Mutating a helical minibinder against a CHRD domain-containing protein

The target was a CHRD domain-containing protein from Paracoccaceae, possibly a single domain of it. Its site consisted of a short helix, adjoining loop residues and two strand positions.

Target sequence: MLTRLTLAAAIAMSFAQAASAEMMNWSATLDQAQETSVDTAVMDAKGSATGTLDTDTGVMTWNITFEGLSGDATGMHFHGPAAKGADAGVAVNIGDISGLTSPSAGQATLTADQMKQVEDGMWYINIHTSANVKGEIRGQVMPAM

Starting binder, 63 residues: NEEEEREEIKEILMKNMTKKELNEMYAMLFEIKKKLAGSENEKAKEFVQTMLEITIEVYQEKQ

Co-folded model of the target and the binder:
């Protein structure tokens, strides 16, 4: 009796772990300190992002909020592959998919290489403005535990 | 530990610096970051980056 209940609990925990392994949560905190170069200091600008990556399908979701920008966002992207302090090209054009106003929420399907880059913490979000064409606030995309 | 040291620095800056002074410090730290970009001194780069992060956090939390 007790051994069967213990086995059932172990099997249930194993299935729960396997299910959670197919969906990765991630977050990013966006600020100007993470930019490699800025034209104009905008210390009130900040943002936050959360989302998921379905490692089975490659579908990445996001919900991005921000405030205190120097003006309207002119671009919003995922960039990669790059570690903190390095720059990379556009991987996903967030603004074209889900808009340039806060909140911006959407999804995209990633390639296998892109999924690995995200899992390795090699993507960042960058929000551009006219005052800071190369980016006003930036945040590395980090797996959330 | 690093997290306790970070919080102590935040408390010191919060208590002793105005937003104007934090803005001035941020500008100086950012210029140092730019000059360190080509340096091999990874510890100096990390220190300046940490101070930039703390400075902007305190600035944004300050009334």
């Amino acid at each position: 009796m007790l051994t069967r209940l213990t086995l059932a609990a172990a099997i249930a925990m194993s299935f729960a772990q396997a299910a959670s392994a197919e969906m990765m949560n991630w977050s990013a905190t966006l600020d100007q300190a993470q930019e490699t170069s800025v034209d104009t200091a905008v210390m009130d600008a900040k943002g936050s992002a959360t989302g998921t990556l379905d490692t089975d399908t490659g579908v990445m979701t996001w919900n991005i909020t921000f405030e205190g920008l120097s003006g309207d966002a002119t671009g919003m992207h995922f960039h990669g592959p790059a570690a903190k302090g390095a720059d990379a090209g556009v991987a996903v054009n967030i603004g074209d998919i889900s808009g340039l106003t806060s909140p911006s929420a959407g999804q995209a399907t990633l390639t296998a290489d892109q999924m690995k880059q995200v899992e390795d913490g090699m993507w960042y979000i960058n929000i551009h403005t006219s005052a800071n064409v190369k980016g006003e606030i930036r945040g590395q995309v980090m797996p959330a535990m | 530990n690093e997290e306790e040291e970070r919080e102590e620095i935040k408390e010191i800056l919060m208590k002793n610096m105005t937003k104007k002074e934090l803005n001035e410090m941020y500008a100086m730290l950012f210029e140092i970051k730019k000059k360190l970009a080509g340096s091999e001194n990874e510890k100096a780069k990390e220190f300046v980056q940490t101070m930039l992060e703390i400075t902007i956090e305190v600035y944004q939390e300050k009334q």

All structures were modelled, and every effect described here reflects a calculated assessment of the interface, not a measurement.

The binder's second and third helices faced the site, which lay between target Asp31 and Lys46 and included the helical Gln32, Ala33 and Gln34. Each round mutated the baseline, meaning the best binder so far.

Round 1 changed phenylalanine 30 to tyrosine, threonine 55 to aspartate and isoleucine 56 to valine. Computed binding fell sharply. Phe30 had rested on target Ser37 and Val38, and Ile56 on target Asp31 and Met43. The variant had no reliable pose, leaving the cause unresolved.

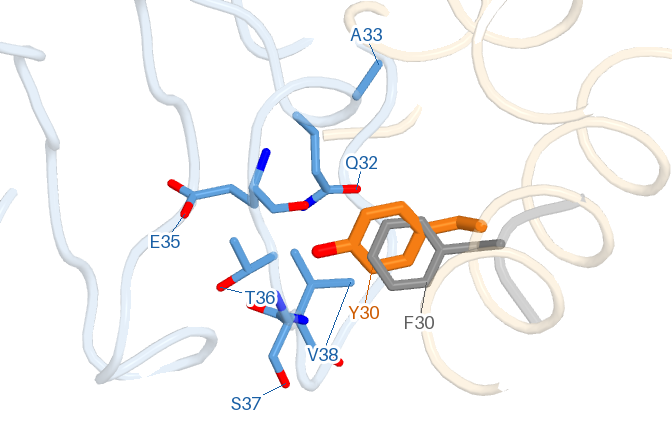
Phenylalanine 30 to tyrosine, overlaid on the earlier pose near target Ser37 and Val38, with the old side chain gray, the new one orange and target residues blue. These views use one predicted model apiece and draw its polar contacts as dashes; some don't hold up in repeat predictions, and the text doesn't count them.

Round 2 changed lysine 19 to methionine, leucine 22 to tyrosine and tyrosine 59 to proline. The calculation strongly disfavored this set, and could not place it confidently. Tyr59 had lain against target Met43 and Asp44; proline may have both removed that contact and disrupted the third helix.

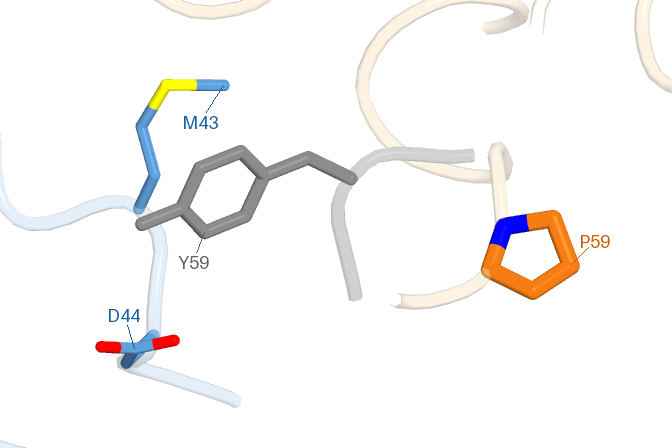
Tyrosine 59 to proline, overlaid on the earlier pose beside target Met43 and Asp44.

Round 3 combined phenylalanine 30 to tryptophan, threonine 55 to isoleucine and tyrosine 59 to leucine. Predicted affinity was much lower. Two contacting rings had been replaced together, one by something bulkier and one by something smaller, and without a dependable pose neither could be blamed.

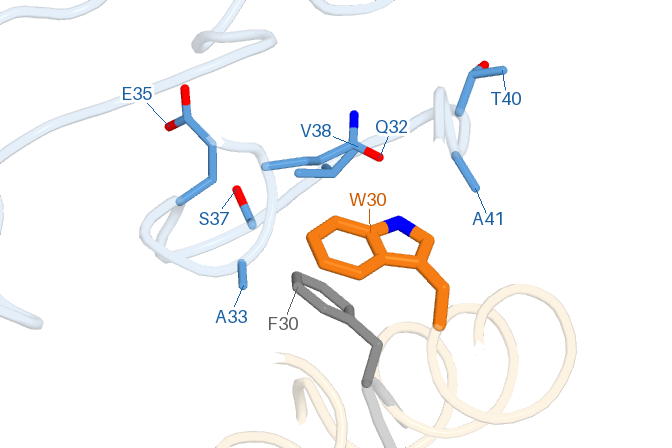
Phenylalanine 30 to tryptophan, near target Ser37 and Val38.

Round 4 mutated isoleucine 56 to leucine, tyrosine 59 to phenylalanine and glutamine 60 to serine. Computed binding went down, and the pose was uncertain. Gln60 had hydrogen-bonded to the backbone of target Met43 and Ala45, which serine was perhaps too short to reach.

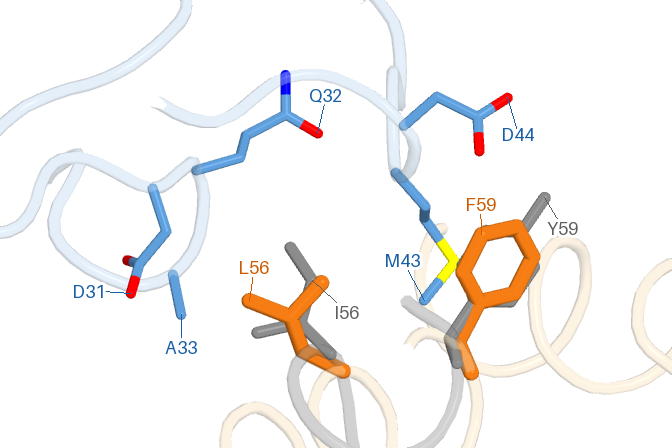
Isoleucine 56 to leucine and tyrosine 59 to phenylalanine, with target Asp31, Met43 and Asp44.

Round 5 changed tyrosine 26 to leucine, isoleucine 56 to tyrosine and tyrosine 59 to histidine. The combination was heavily disfavored by the calculation. All three original residues had touched target Met43, so their joint replacement plausibly spoiled the fit around it, although no trustworthy pose emerged.

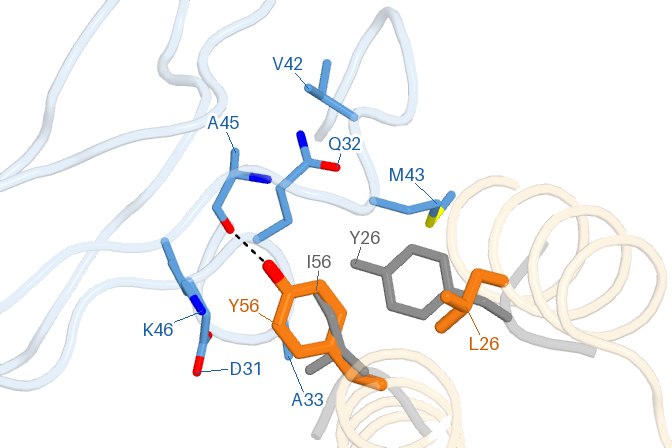
Isoleucine 56 to tyrosine and tyrosine 26 to leucine, with target Asp31, Ala33 and Met43.

Round 6 changed asparagine 23 to histidine, phenylalanine 30 to histidine and threonine 50 to alanine. Predicted affinity was higher. His23 still met target Met43, and position 50 had no lasting contact before or after. His30 kept target Val38 but gave up Ser37, which binder Lys34 now touched. Binder Gln60 lost its contacts with target Ala45 and Lys46. The credit could not be divided, and all three mutations entered the baseline.

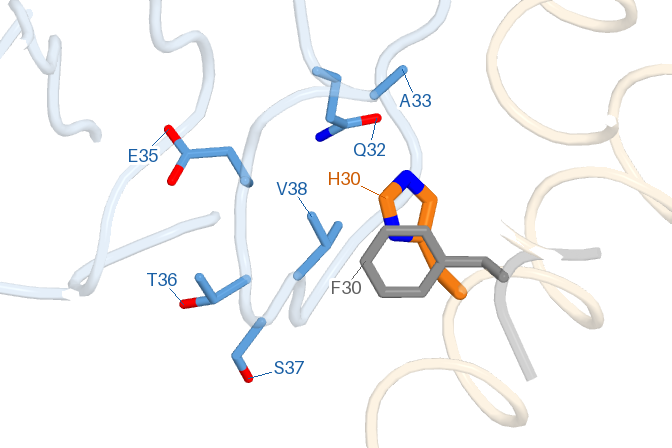
Phenylalanine 30 to histidine, beside target Ser37 and Val38.

Round 7 brought together leucine 52 to isoleucine, threonine 55 to histidine and tyrosine 59 to lysine. Computed binding was essentially unchanged. Ile52 and His55 pressed more closely on target Ala33 and Met43, respectively, while Lys59 kept Met43 and formed a salt bridge with target Asp44. Losses elsewhere, including binder Tyr26's hydrogen bond to target Ala33, may have offset these gains. The baseline stood.

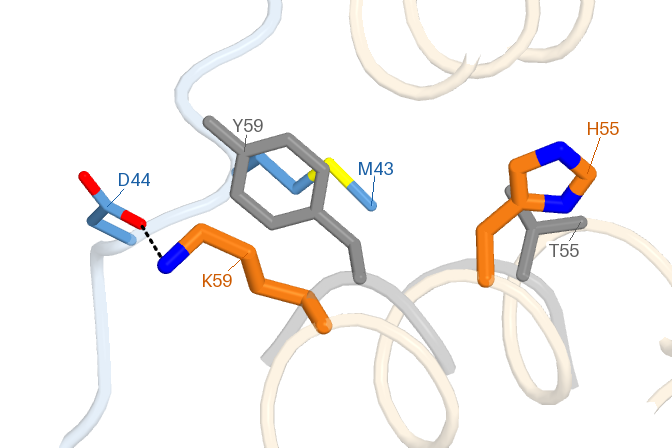
Tyrosine 59 to lysine and threonine 55 to histidine, with target Met43 and Asp44.

Round 8 changed histidine 30 to phenylalanine, glutamate 53 to aspartate and glutamine 60 to histidine. The calculation disfavored the result. Phe30 added contact with target Glu35, and His60 retained the bond to target Met43's backbone while reaching Lys46. Binder Lys34 left target Ser37, but the contacts offered no clear explanation.

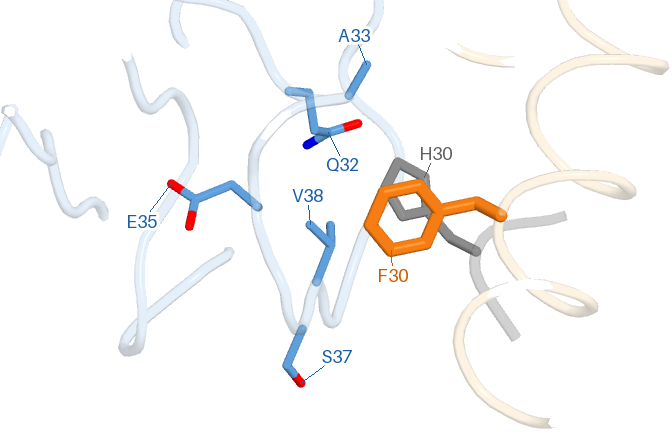
Histidine 30 to phenylalanine, near target Glu35 and Val38.

Round 9 mutated tyrosine 26 to glutamine, alanine 27 to phenylalanine and histidine 30 to arginine. Predicted affinity dropped steeply, and the binder had no settled position. Tyr26 had covered target Gln32, Ala41 and Met43, a surface that flexible, polar glutamine may have filled poorly.

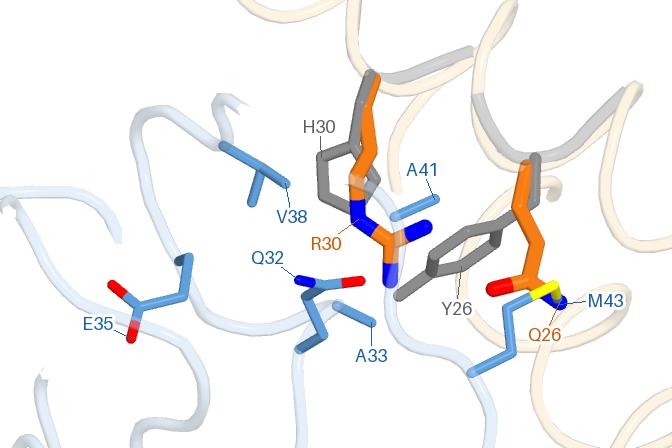
Histidine 30 to arginine and tyrosine 26 to glutamine, overlaid on the earlier pose near target Gln32, Val38 and Met43.

Round 10 changed only leucine 52 to methionine. Computed binding went down. Leucine had merely grazed target Ala33, whereas methionine settled against it, so the added contact did not account for the decline.

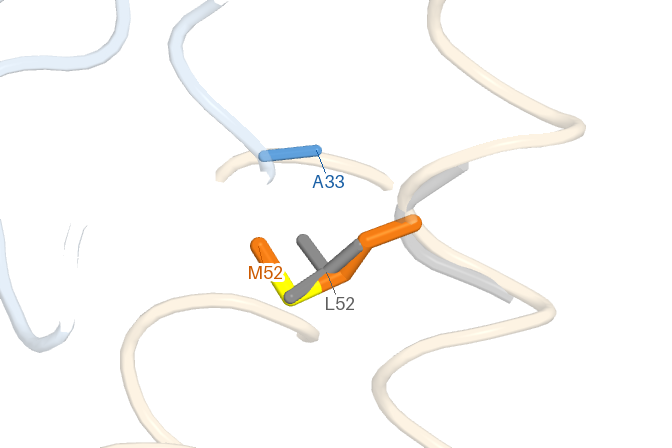
Leucine 52 to methionine, beside target Ala33.

Round 11 changed glutamine 49 to leucine. Predicted affinity was far lower, with no credible pose. Glutamine had hydrogen-bonded to the backbone of target Ala33. A leucine side chain cannot do this, suggesting that the bond helped position the binder.

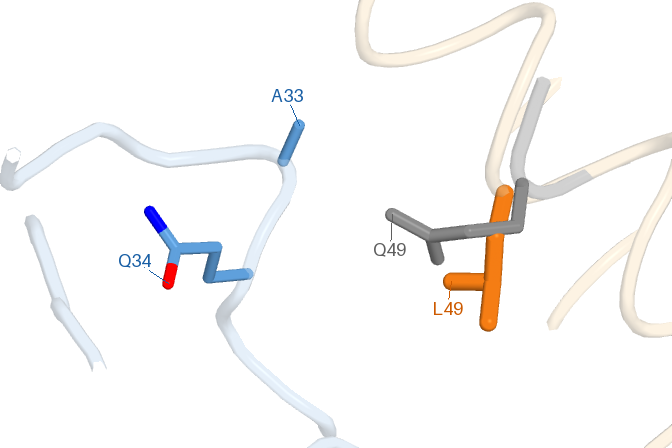
Glutamine 49 to leucine, with target Ala33 and Gln34.

Round 12 mutated tyrosine 59 to methionine. This was strongly disfavored by the calculation, which left the pose undefined. Methionine probably replaced the ring's contact with target Met43 poorly, and it lacked the charge with which lysine had engaged target Asp44.

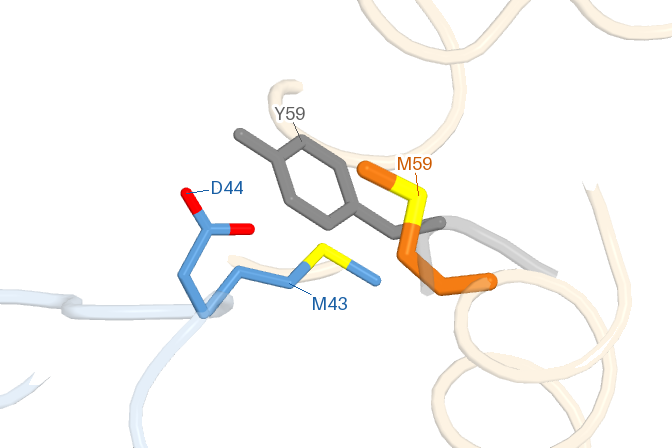
Tyrosine 59 to methionine, with target Met43 and Asp44.

Round 13 changed tyrosine 26 to phenylalanine. Computed binding rose substantially. The ring stayed on target Gln32 and Met43, left Ala41, and exchanged its hydrogen bond to Ala33 for packing against that residue. Binder His30 gained a hydrogen bond to the backbone of target Gln32. Removing the hydroxyl apparently let both rings seat better, and Phe26 joined the baseline.

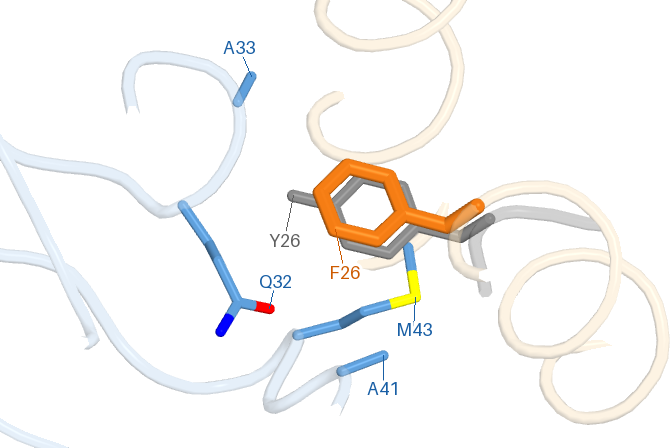
Tyrosine 26 to phenylalanine, among target Gln32, Ala33, Ala41 and Met43.

Round 14 changed isoleucine 56 to leucine, this time alone. The calculation favored it. The side chain kept target Met43 and traded Gln32 for Asp31, while a few contacts elsewhere disappeared. Leucine's different branching or greater helix propensity may have helped. It was retained, despite having belonged to a disfavored set in round 4.

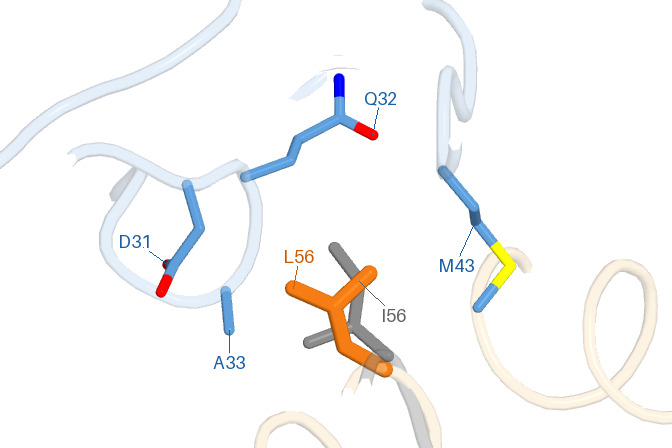
Isoleucine 56 to leucine, near target Asp31, Gln32 and Met43.

Round 15 mutated phenylalanine 26 to lysine. Predicted affinity fell a long way, and no convincing pose remained. Lysine likely put a charge where the ring had made nonpolar contact with target Gln32, Ala33 and Met43.

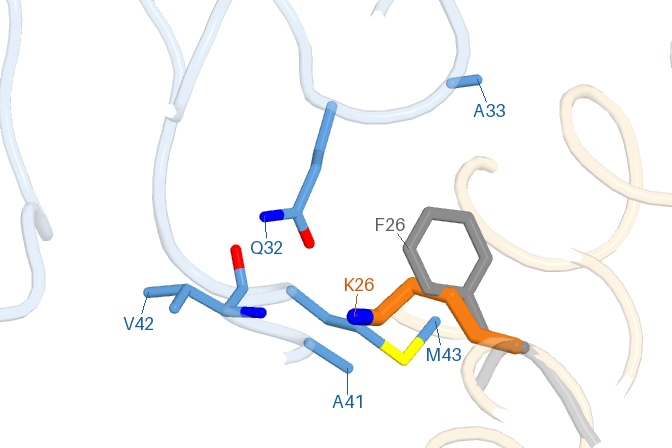
Phenylalanine 26 to lysine, overlaid on the earlier pose near target Gln32, Ala33 and Met43.

Round 16 changed histidine 30 to phenylalanine by itself. Computed binding went down sharply. Phenylalanine spread across target Gln32, Ala33, Glu35, Ser37 and Val38, but could not keep histidine's hydrogen bond to Gln32. Binder Lys34 also lost its bond to the backbone of target Val38. These polar interactions seemed to be worth more than broader packing.

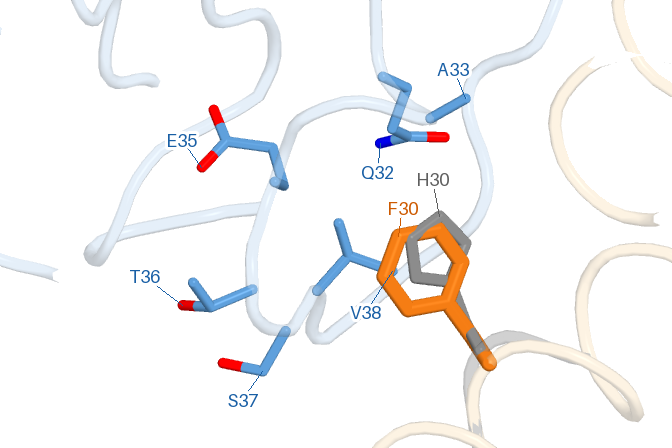
Histidine 30 to phenylalanine, with target Gln32, Glu35, Ser37 and Val38.

Round 17 changed glutamine 49 to arginine. Predicted affinity was lower. The bond to target Ala33's backbone vanished, and arginine found no stable partner. Together with the leucine result, this suggested that the position needed a hydrogen-bonding group at the right distance.

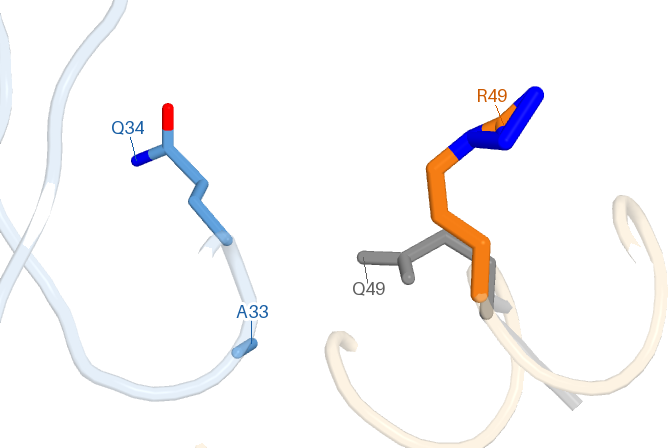
Glutamine 49 to arginine, with target Ala33 and Gln34.

Round 18 mutated phenylalanine 26 to asparagine. The calculation disfavored it by a wide margin. Asparagine reached target Met43 but not Gln32 or Ala33, and binder His23 and His30 lost their hydrogen bonds to the target backbone. The ring had apparently supported its neighbors as well.

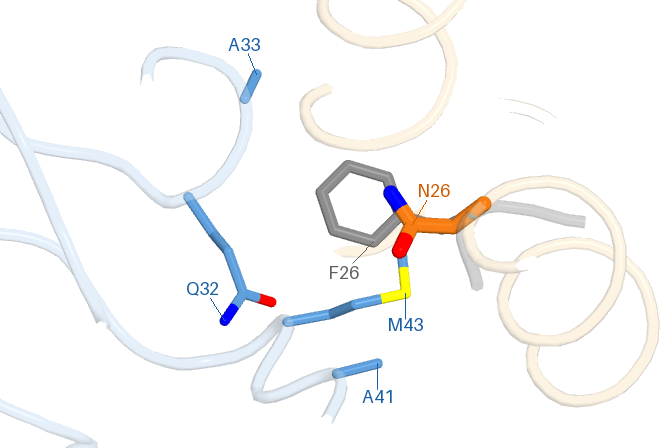
Phenylalanine 26 to asparagine, near target Gln32, Ala33 and Met43.

The best design overall came from round 14 and carried His23, Phe26, His30, Ala50 and Leu56. Its interface was modelled with confidence, and its predicted affinity was much higher than that of the starting binder.

Final sequence: NEEEEREEIKEILMKNMTKKELHEMFAMLHEIKKKLAGSENEKAKEFVQAMLEITLEVYQEKQ

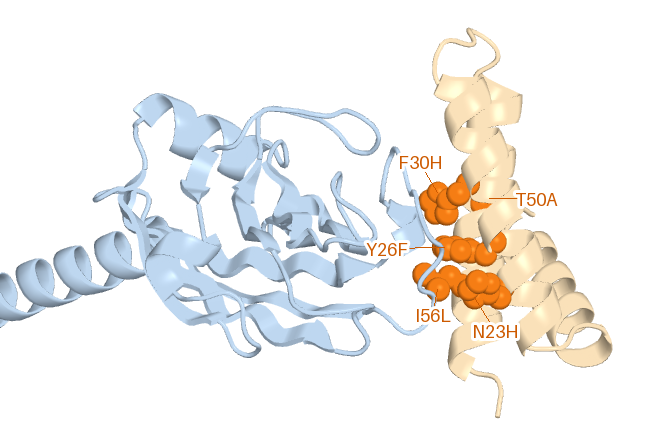
The final complex, with the target pale blue, the binder pale orange and side chains differing from the start as orange spheres.

For this target, the predictions favored close packing around its Met43 and hydrogen bonds to its backbone. Binder position 26 preferred phenylalanine, a ring without a hydroxyl, and position 56 preferred leucine to isoleucine. Tyr59 covered target Met43 and Asp44; lysine was tolerated there in one combination. The best-supported polar choices were His30, bonded to target Gln32, and Gln49, bonded to target Ala33. Binder His23, Lys33, Lys34 and Gln60 supplied further backbone hydrogen bonds, although none was tested alone.

The calculations argued against lysine or asparagine at binder position 26, phenylalanine at 30, leucine or arginine at 49, and methionine at 52 or 59. They also warned against judging a mutation by added contact alone, since extra packing sometimes came with lower predicted affinity.